# Reshaping a nanobody's interface with ribonuclease VapC

The target was VapC, a bacterial ribonuclease from a family of toxin–antitoxin toxins. The nanobody's site on it was mostly helical, formed by two stretches of chain and their adjoining loops.

Target sequence: MNIILLDTNIVSFLYKGDSRAKQYASYLQGQRLAISFMTVAELYQWAAVRRWGAGRKKQLEESLKANYIILAFNIELCQIWREIRAVRRARGKPISPQDAWIAATALQYKLPLVTHNPADFEDIQNLEVITAVS

Starting nanobody: QLQLVESGGGLVQAGGSMRLSCAASGSISVYVYGWHRQAPGKQRELVAAIGLLGTLYDDSVKGRFTISRDNTKNTVYLQMNSLKVEDTAVYYCARSLVFYIEPDYWGQGTQVTVSS

Structure prediction before any mutation:
Amino acid sequence: MNIILLDTNIVSFLYKGDSRAKQYASYLQGQRLAISFMTVAELYQWAAVRRWGAGRKKQLEESLKANYIILAFNIELCQIWREIRAVRRARGKPISPQDAWIAATALQYKLPLVTHNPADFEDIQNLEVITAVS
Amino acid sequence: QLQLVESGGGLVQAGGSMRLSCAASGSISVYVYGWHRQAPGKQRELVAAIGLLGTLYDDSVKGRFTISRDNTKNTVYLQMNSLKVEDTAVYYCARSLVFYIEPDYWGQGTQVTVSS
């Protein structure tokens, strides 16, 4: 049983029952599921934009803690994050800060990253990407 | 250790209705709960599931079956209307962490028999 890191969109699909998540079931089954702290932040931002009440936000928090290993940031992660962004900028393909945190988390913990947007994670050395796209 | 106990099954005439209940020994609010069925000679299949943000239905039951839950009673329900002989099966309640992932807990099952 291995640990795999999920991109924020995959987590969203799984909560909504979005049919796009169906393609990932075989990759996820039997694995321990991890998310970055940045995914938690993005899900709370989504809840805030949707104006969720306190009860619904608490249910999201409880579900995340029950269903995922949540990987916190640390100082070494910041250096990996900077390196990813510097390389992508130098190649004229800037990566968003949010995606860079998720990619850095995958690299630091040596985890494969499951994503529905593999193009966002192109040209990141040593990053294993799992996707149903293409 | 989560325990799931189904009830409400039995014999019903085609066109009739039946409500199944699944009582959980713990909180249900943050998990996905589903009803699966297994007809004689067939593999177990998902019928309906309910999670934090949505519901799913198999195409064969859409418009006829409704899944719901009461978090205060830790109970999941399957309302089955316009029943057909093809709906005859053992119905199982099950828990998953998220949609599309195989259940980690199963009930014992309740028989539903639809007669013509």

All structures and binding effects described here were computed, not measured. Numbering runs sequentially along each chain rather than by an antibody scheme. Every substitution was made in the nanobody, on the best design so far, called the baseline.

## L53I+F99N

L53 in CDR2 lay against target Y15, K16, W46 and W52, while F99 in CDR3 covered target L14 through G17. Following these substitutions, the nanobody was predicted to bind far more weakly. No reliable pose emerged. Losing the phenyl ring was a plausible cause, though branching at position 53 may have contributed.

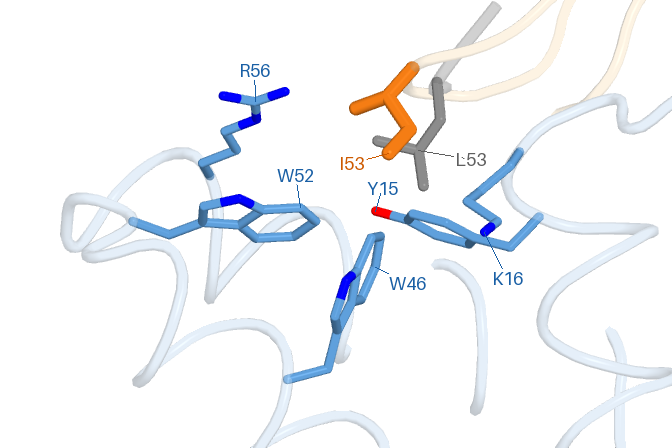
L53I, with the old side chain gray, the new one orange, and target Y15, K16, W46, W52 and R56 blue. Only one of the repeated predictions is pictured each time, with dashes for its possible hydrogen bonds; only those that persist from model to model count as bonds in the text.

## Y100F+E102D

In CDR3, Y100 touched target G17, D18, A21 and K22 and hydrogen-bonded to the G17 backbone; the E102 backbone bonded to target Q29. For predicted binding, the pair was neutral, and it was not kept. Only the bond to G17 disappeared, suggesting that the ring mattered more than its hydroxyl.

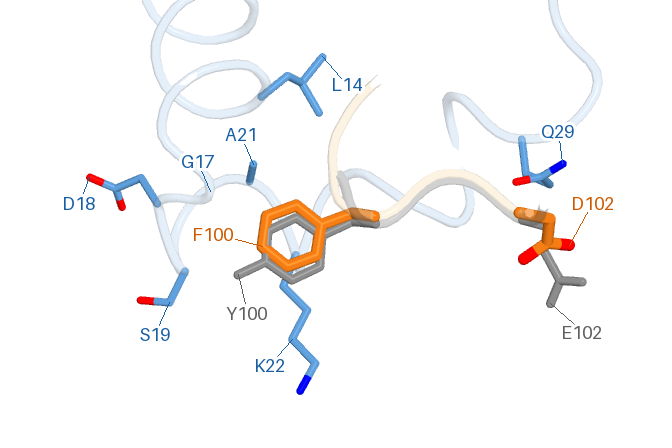
Y100F+E102D beside target G17, D18, A21, K22 and Q29.

## Y100L+I101S

Next to the Y100 ring, I101 rested on target L28. The modelled mutant seemed a much weaker binder and could not be placed confidently. Removing an aromatic ring and its aliphatic neighbour probably stripped too much nonpolar surface from CDR3.

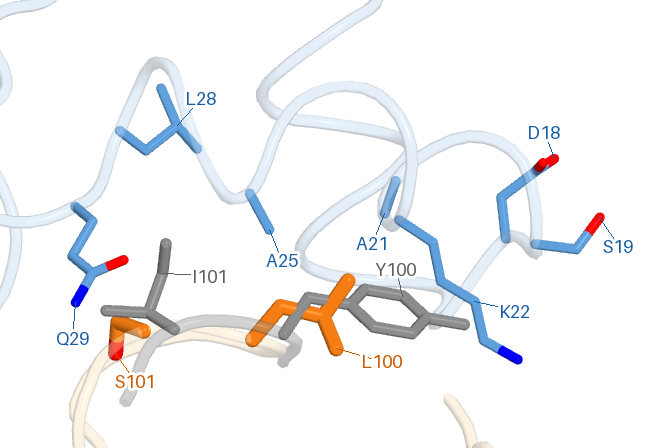
Y100L+I101S near target A21, K22, A25 and L28.

## V98G+Y100F

V98 in CDR3 contacted target L14, and Y100 bonded to target G17. The computed verdict was a large loss, with no trustworthy pose. Since Y100F had been tolerated alongside E102D, suspicion fell on glycine, which removes a hydrophobic side chain and can loosen a loop.

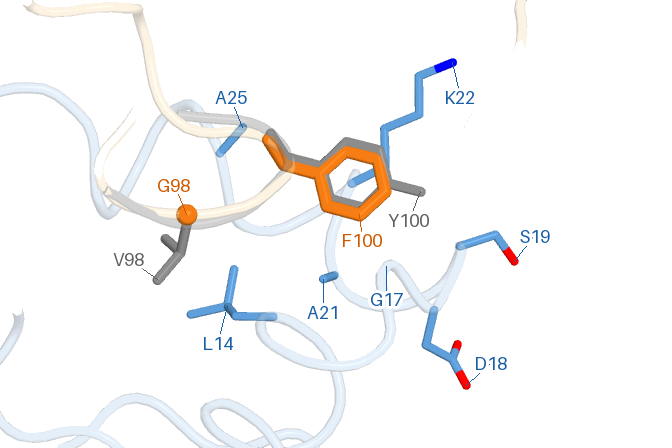
V98G+Y100F laid onto the baseline pose, with target L14, G17, D18, A21 and K22.

## F99Y

F99 sat against target L14, Y15, K16 and G17. The tyrosine mutant was expected to bind more weakly than the baseline. Its ring lost L14, although nanobody V98 gained target N67. Presumably the hydroxyl was poorly accommodated near the leucine.

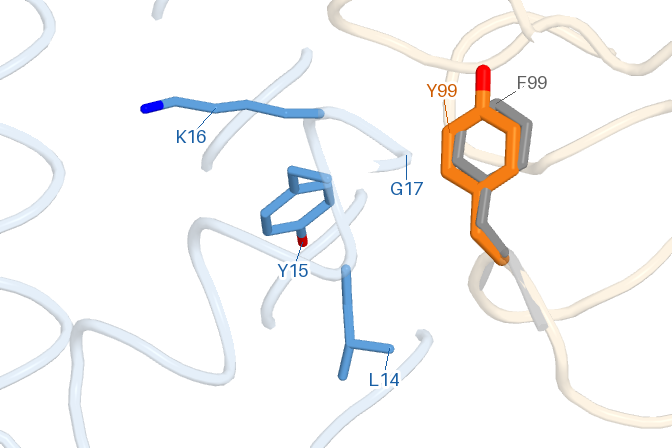
F99Y against target L14, Y15, K16 and G17.

## S29K+Y100T

S29 in CDR1 only grazed target Q59, whereas Y100 lay across target G17, D18, A21 and K22. Predicted binding deteriorated sharply, leaving the pose uncertain. Threonine's inability to cover the ring's footprint seemed the likelier cause, but the lysine was not tested separately.

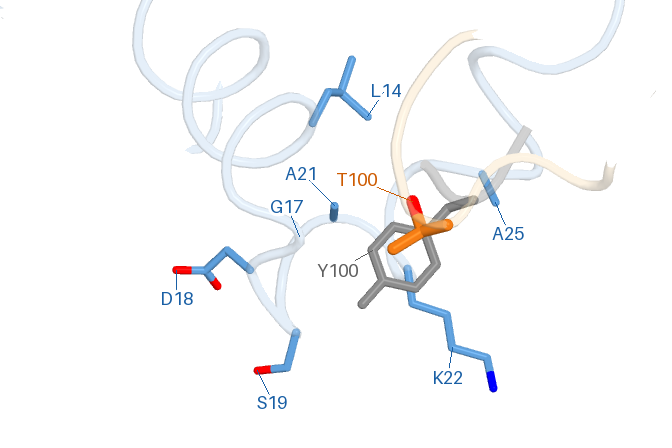
Y100T among target G17, D18, A21 and K22.

## E102H

E102 leaned on target Q29 and bonded to it through the main chain. With histidine, the nanobody was predicted to bind about as strongly as before, and the baseline stood. Both interactions survived, and nanobody V30 picked up target Q59. A backbone bond would explain this tolerance.

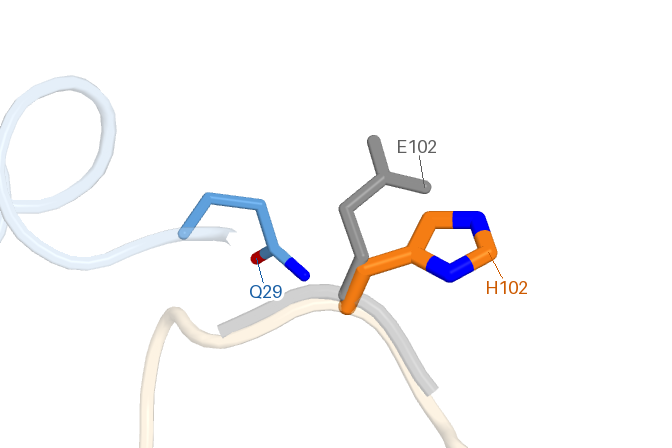
E102H next to target Q29.

## L97T+E102L

Both CDR3 residues made main-chain hydrogen bonds, L97 to target N67 and E102 to target Q29. The pair was severely detrimental to computed binding. No dependable pose remained, so contacts could not explain the loss or assign it to either substitution.

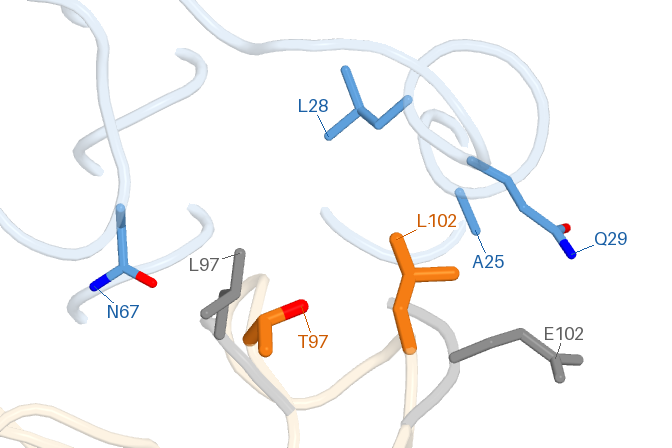
L97T+E102L with target A25, L28, Q29 and N67.

## Y100H

Y100 combined its bond to target G17 with broad ring contact. The histidine mutant appeared a weaker binder in the model. It hydrogen-bonded to the backbones of target G17 and D18 but no longer packed against D18. The extra bond apparently could not compensate for a smaller, more polar ring.

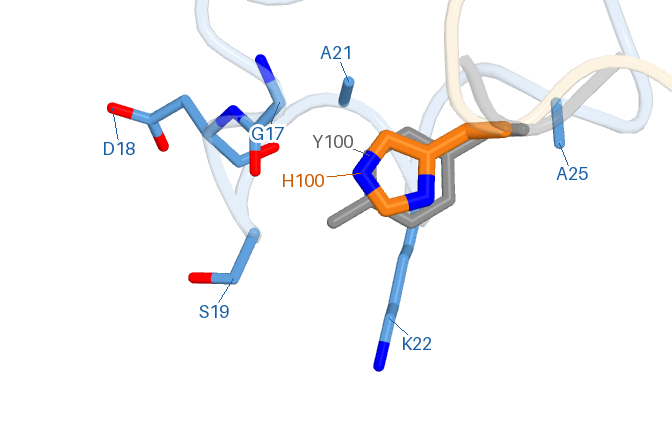
Y100H beside target G17, D18, A21 and K22.

## L52Y+L56S

In CDR2, L52 nestled among target Y15, Q59 and L60, and L56 touched target G17. The prediction was a heavy loss, without a credible pose. Tyrosine may have crowded its neighbours, or serine may have surrendered useful packing.

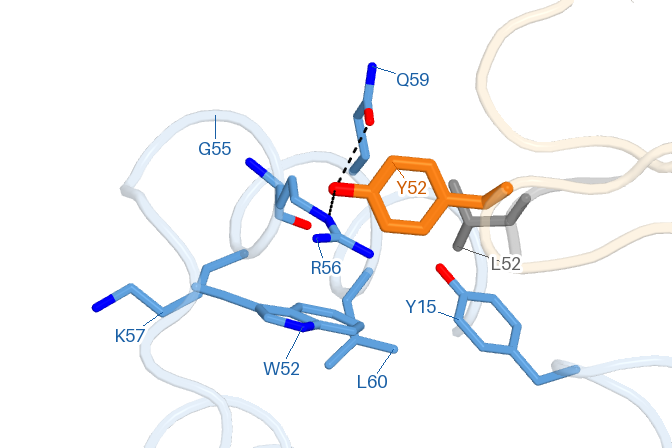
L52Y among target Y15, W52, R56, Q59 and L60.

## F99S

F99 spanned target L14 through G17. The serine mutant was expected to bind far more weakly than the baseline, and no convincing complex emerged. This isolated position 99 as important, probably because a small polar group cannot replace the ring's hydrophobic surface.

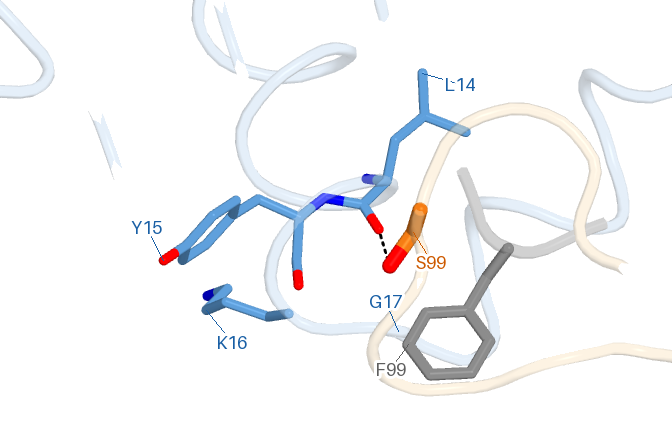
F99S facing target L14, Y15, K16 and G17.

## L53H+Y100D

L53 met target Y15, K16 and two tryptophans, while Y100 adjoined target D18. Modelled binding fell steeply, and the pose was unresolved. Aspartate removed the ring and may have been repelled by D18, though histidine's share was unknown.

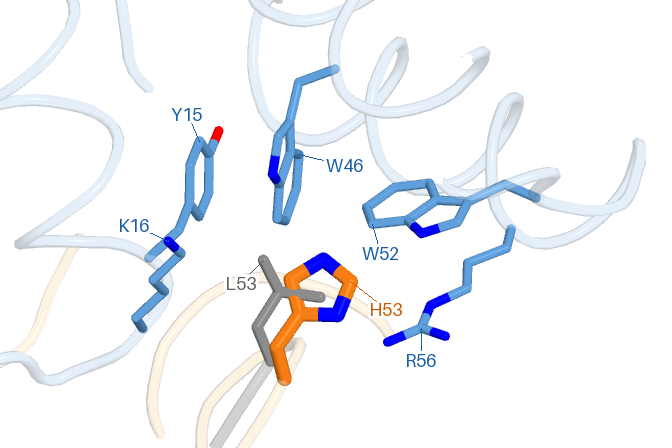
L53H laid onto the baseline pose, with target Y15, K16, W46, W52 and R56.

## L56F

L56 rested on target G17. After the substitution, the nanobody was predicted to bind more weakly. Phenylalanine reached target K22 instead; nanobody Y31 lost target A66, while V30 and V98 gained target Q59 and N67, respectively. The bulkier side chain may have nudged the whole interface.

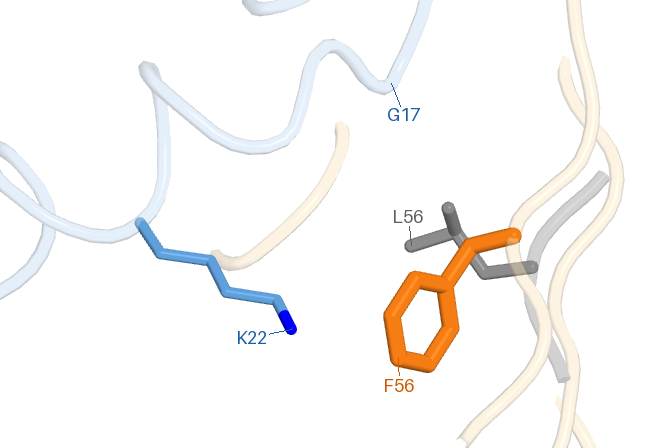
L56F with target G17 and K22.

## L97K

L97 engaged target N67 through its backbone. Lysine was beneficial for predicted binding, and this mutant became the baseline. K97 packed against N67, which now hydrogen-bonded to the backbone of nanobody V30 instead. A flexible side chain with a charged tip perhaps suited this polar spot better.

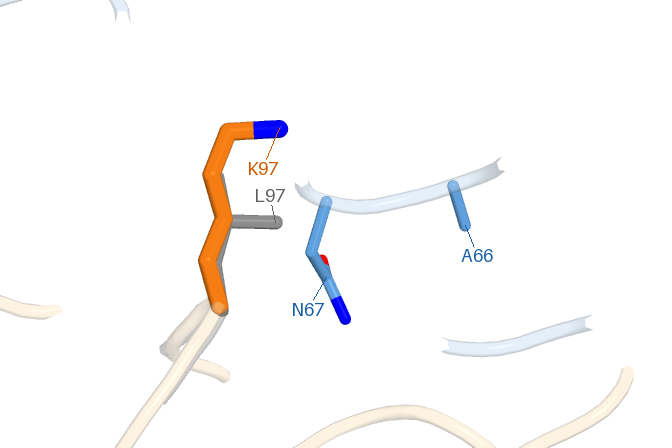
L97K beside target A66 and N67.

## Y100R

Y100 still covered target G17, D18, A21 and K22. Modelled with arginine, the nanobody looked a far weaker binder. R100 retained only A21 and K22 and lost the hydrogen bond, suggesting that length was no substitute for an aromatic face.

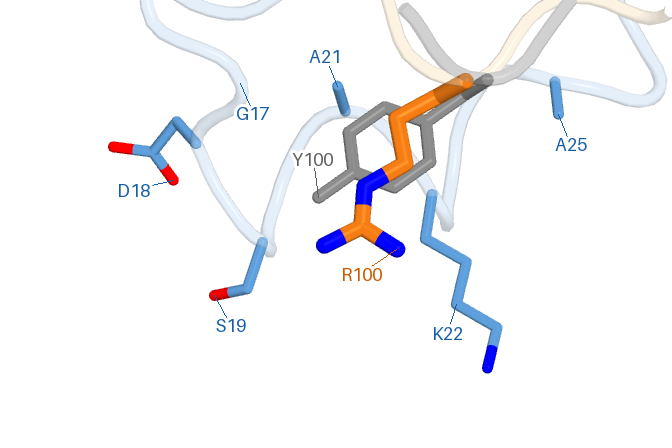
Y100R near target G17, D18, A21 and K22.

## L53T

L53 contacted target Y15, K16, W46 and W52. The computed result was a loss. Threonine bonded to the Y15 backbone but gave up K16 and W46. Nanobody L52 also lost target L60, and V30 lost a backbone bond to target S63. One new neutral hydrogen bond apparently did not repay these losses.

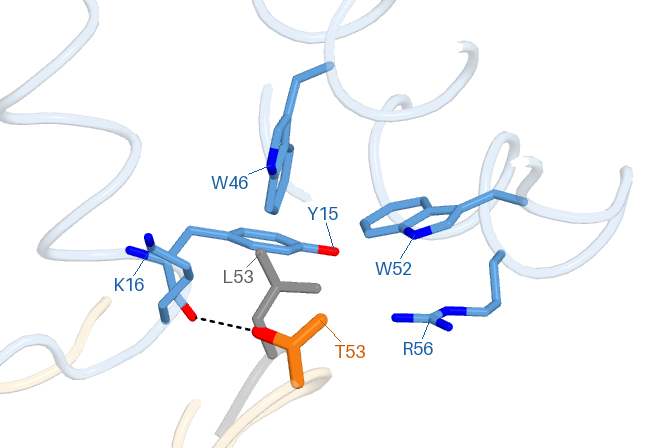
L53T among target Y15, K16, W46, W52 and R56.

## I101L+E102K

I101 touched target L28, and E102 held target Q29. This mutant was expected to bind more strongly than the baseline and replaced it. Those contacts persisted, while new hydrogen bonds joined the nanobody's S29 backbone to target Q59 and its L53 backbone to that of target Y15. These distant gains suggested a subtle reseating, attributable to neither substitution alone.

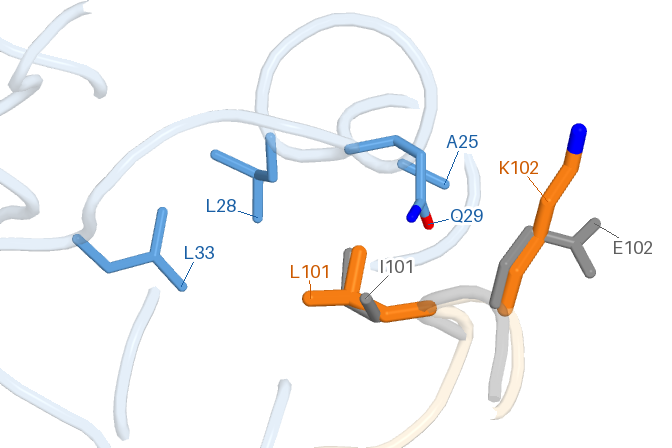
I101L+E102K with target A25, L28, Q29 and L33.

## L52P+L53D

L52 lay against target Y15, Q59 and L60; L53 touched target Y15, K16, W46 and W52 and made its backbone bond to Y15. Predicted binding improved, and both substitutions were kept. The pair relinquished L60, both tryptophans and that bond, but D53 formed salt bridges with target K16 and R56.

Elsewhere, nanobody K97 gained a backbone bond to target N67, and L101 reached target A25. Nanobody V30 took over target A66 from Y31 while losing its bond to target S63. Charge pairing plausibly supplied what threonine could not, and proline may have stiffened CDR2, but their contributions were not separated.

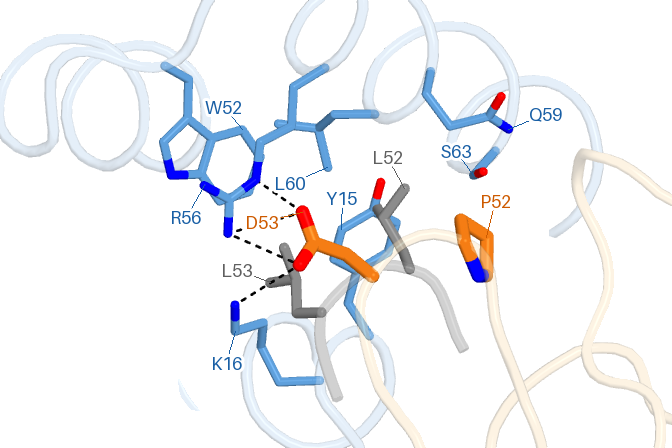
L52P+L53D among target Y15, K16, R56, Q59 and L60.

## The resulting design: L52P+L53D+L97K+I101L+E102K

The best design carried these five substitutions and was predicted to bind far better than the start, with a confidently modelled interface.

Final sequence: QLQLVESGGGLVQAGGSMRLSCAASGSISVYVYGWHRQAPGKQRELVAAIGPDGTLYDDSVKGRFTISRDNTKNTVYLQMNSLKVEDTAVYYCARSKVFYLKPDYWGQGTQVTVSS

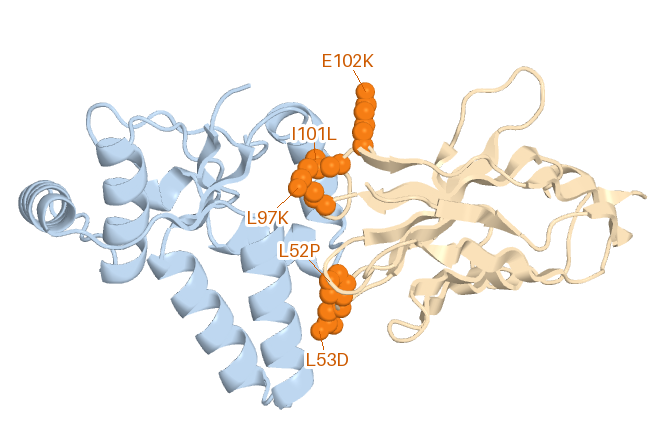
The whole final complex, with VapC pale blue, the nanobody pale orange and the substituted side chains as orange spheres.

## What VapC asked of a binder

The predictions favored a hydrophobic centre in CDR3: V98 on target L14, phenylalanine at 99 across target L14 through G17, and an aliphatic residue at 101 on target L28. Position 100 did best with tyrosine, or apparently phenylalanine, against target G17, D18, A21 and K22.

Around that centre, they favored lysine at 97 beside target N67 and, in CDR2, proline at 52 together with aspartate at 53 facing target K16 and R56. Position 102 bonded through its backbone and accepted several polar side chains, with lysine favored in combination with L101. CDR1 added backbone bonds from S29 and V30 to target Q59 and N67.

The predictions argued against serine or tyrosine at 99, histidine or arginine at 100, phenylalanine at 56 and threonine at 53. Glycine at 98 and small residues at 100 also looked risky, though only in paired substitutions. Overall, giving up packing for a neutral hydrogen bond was disfavored, whereas the mutant that exchanged it for salt bridges came out ahead.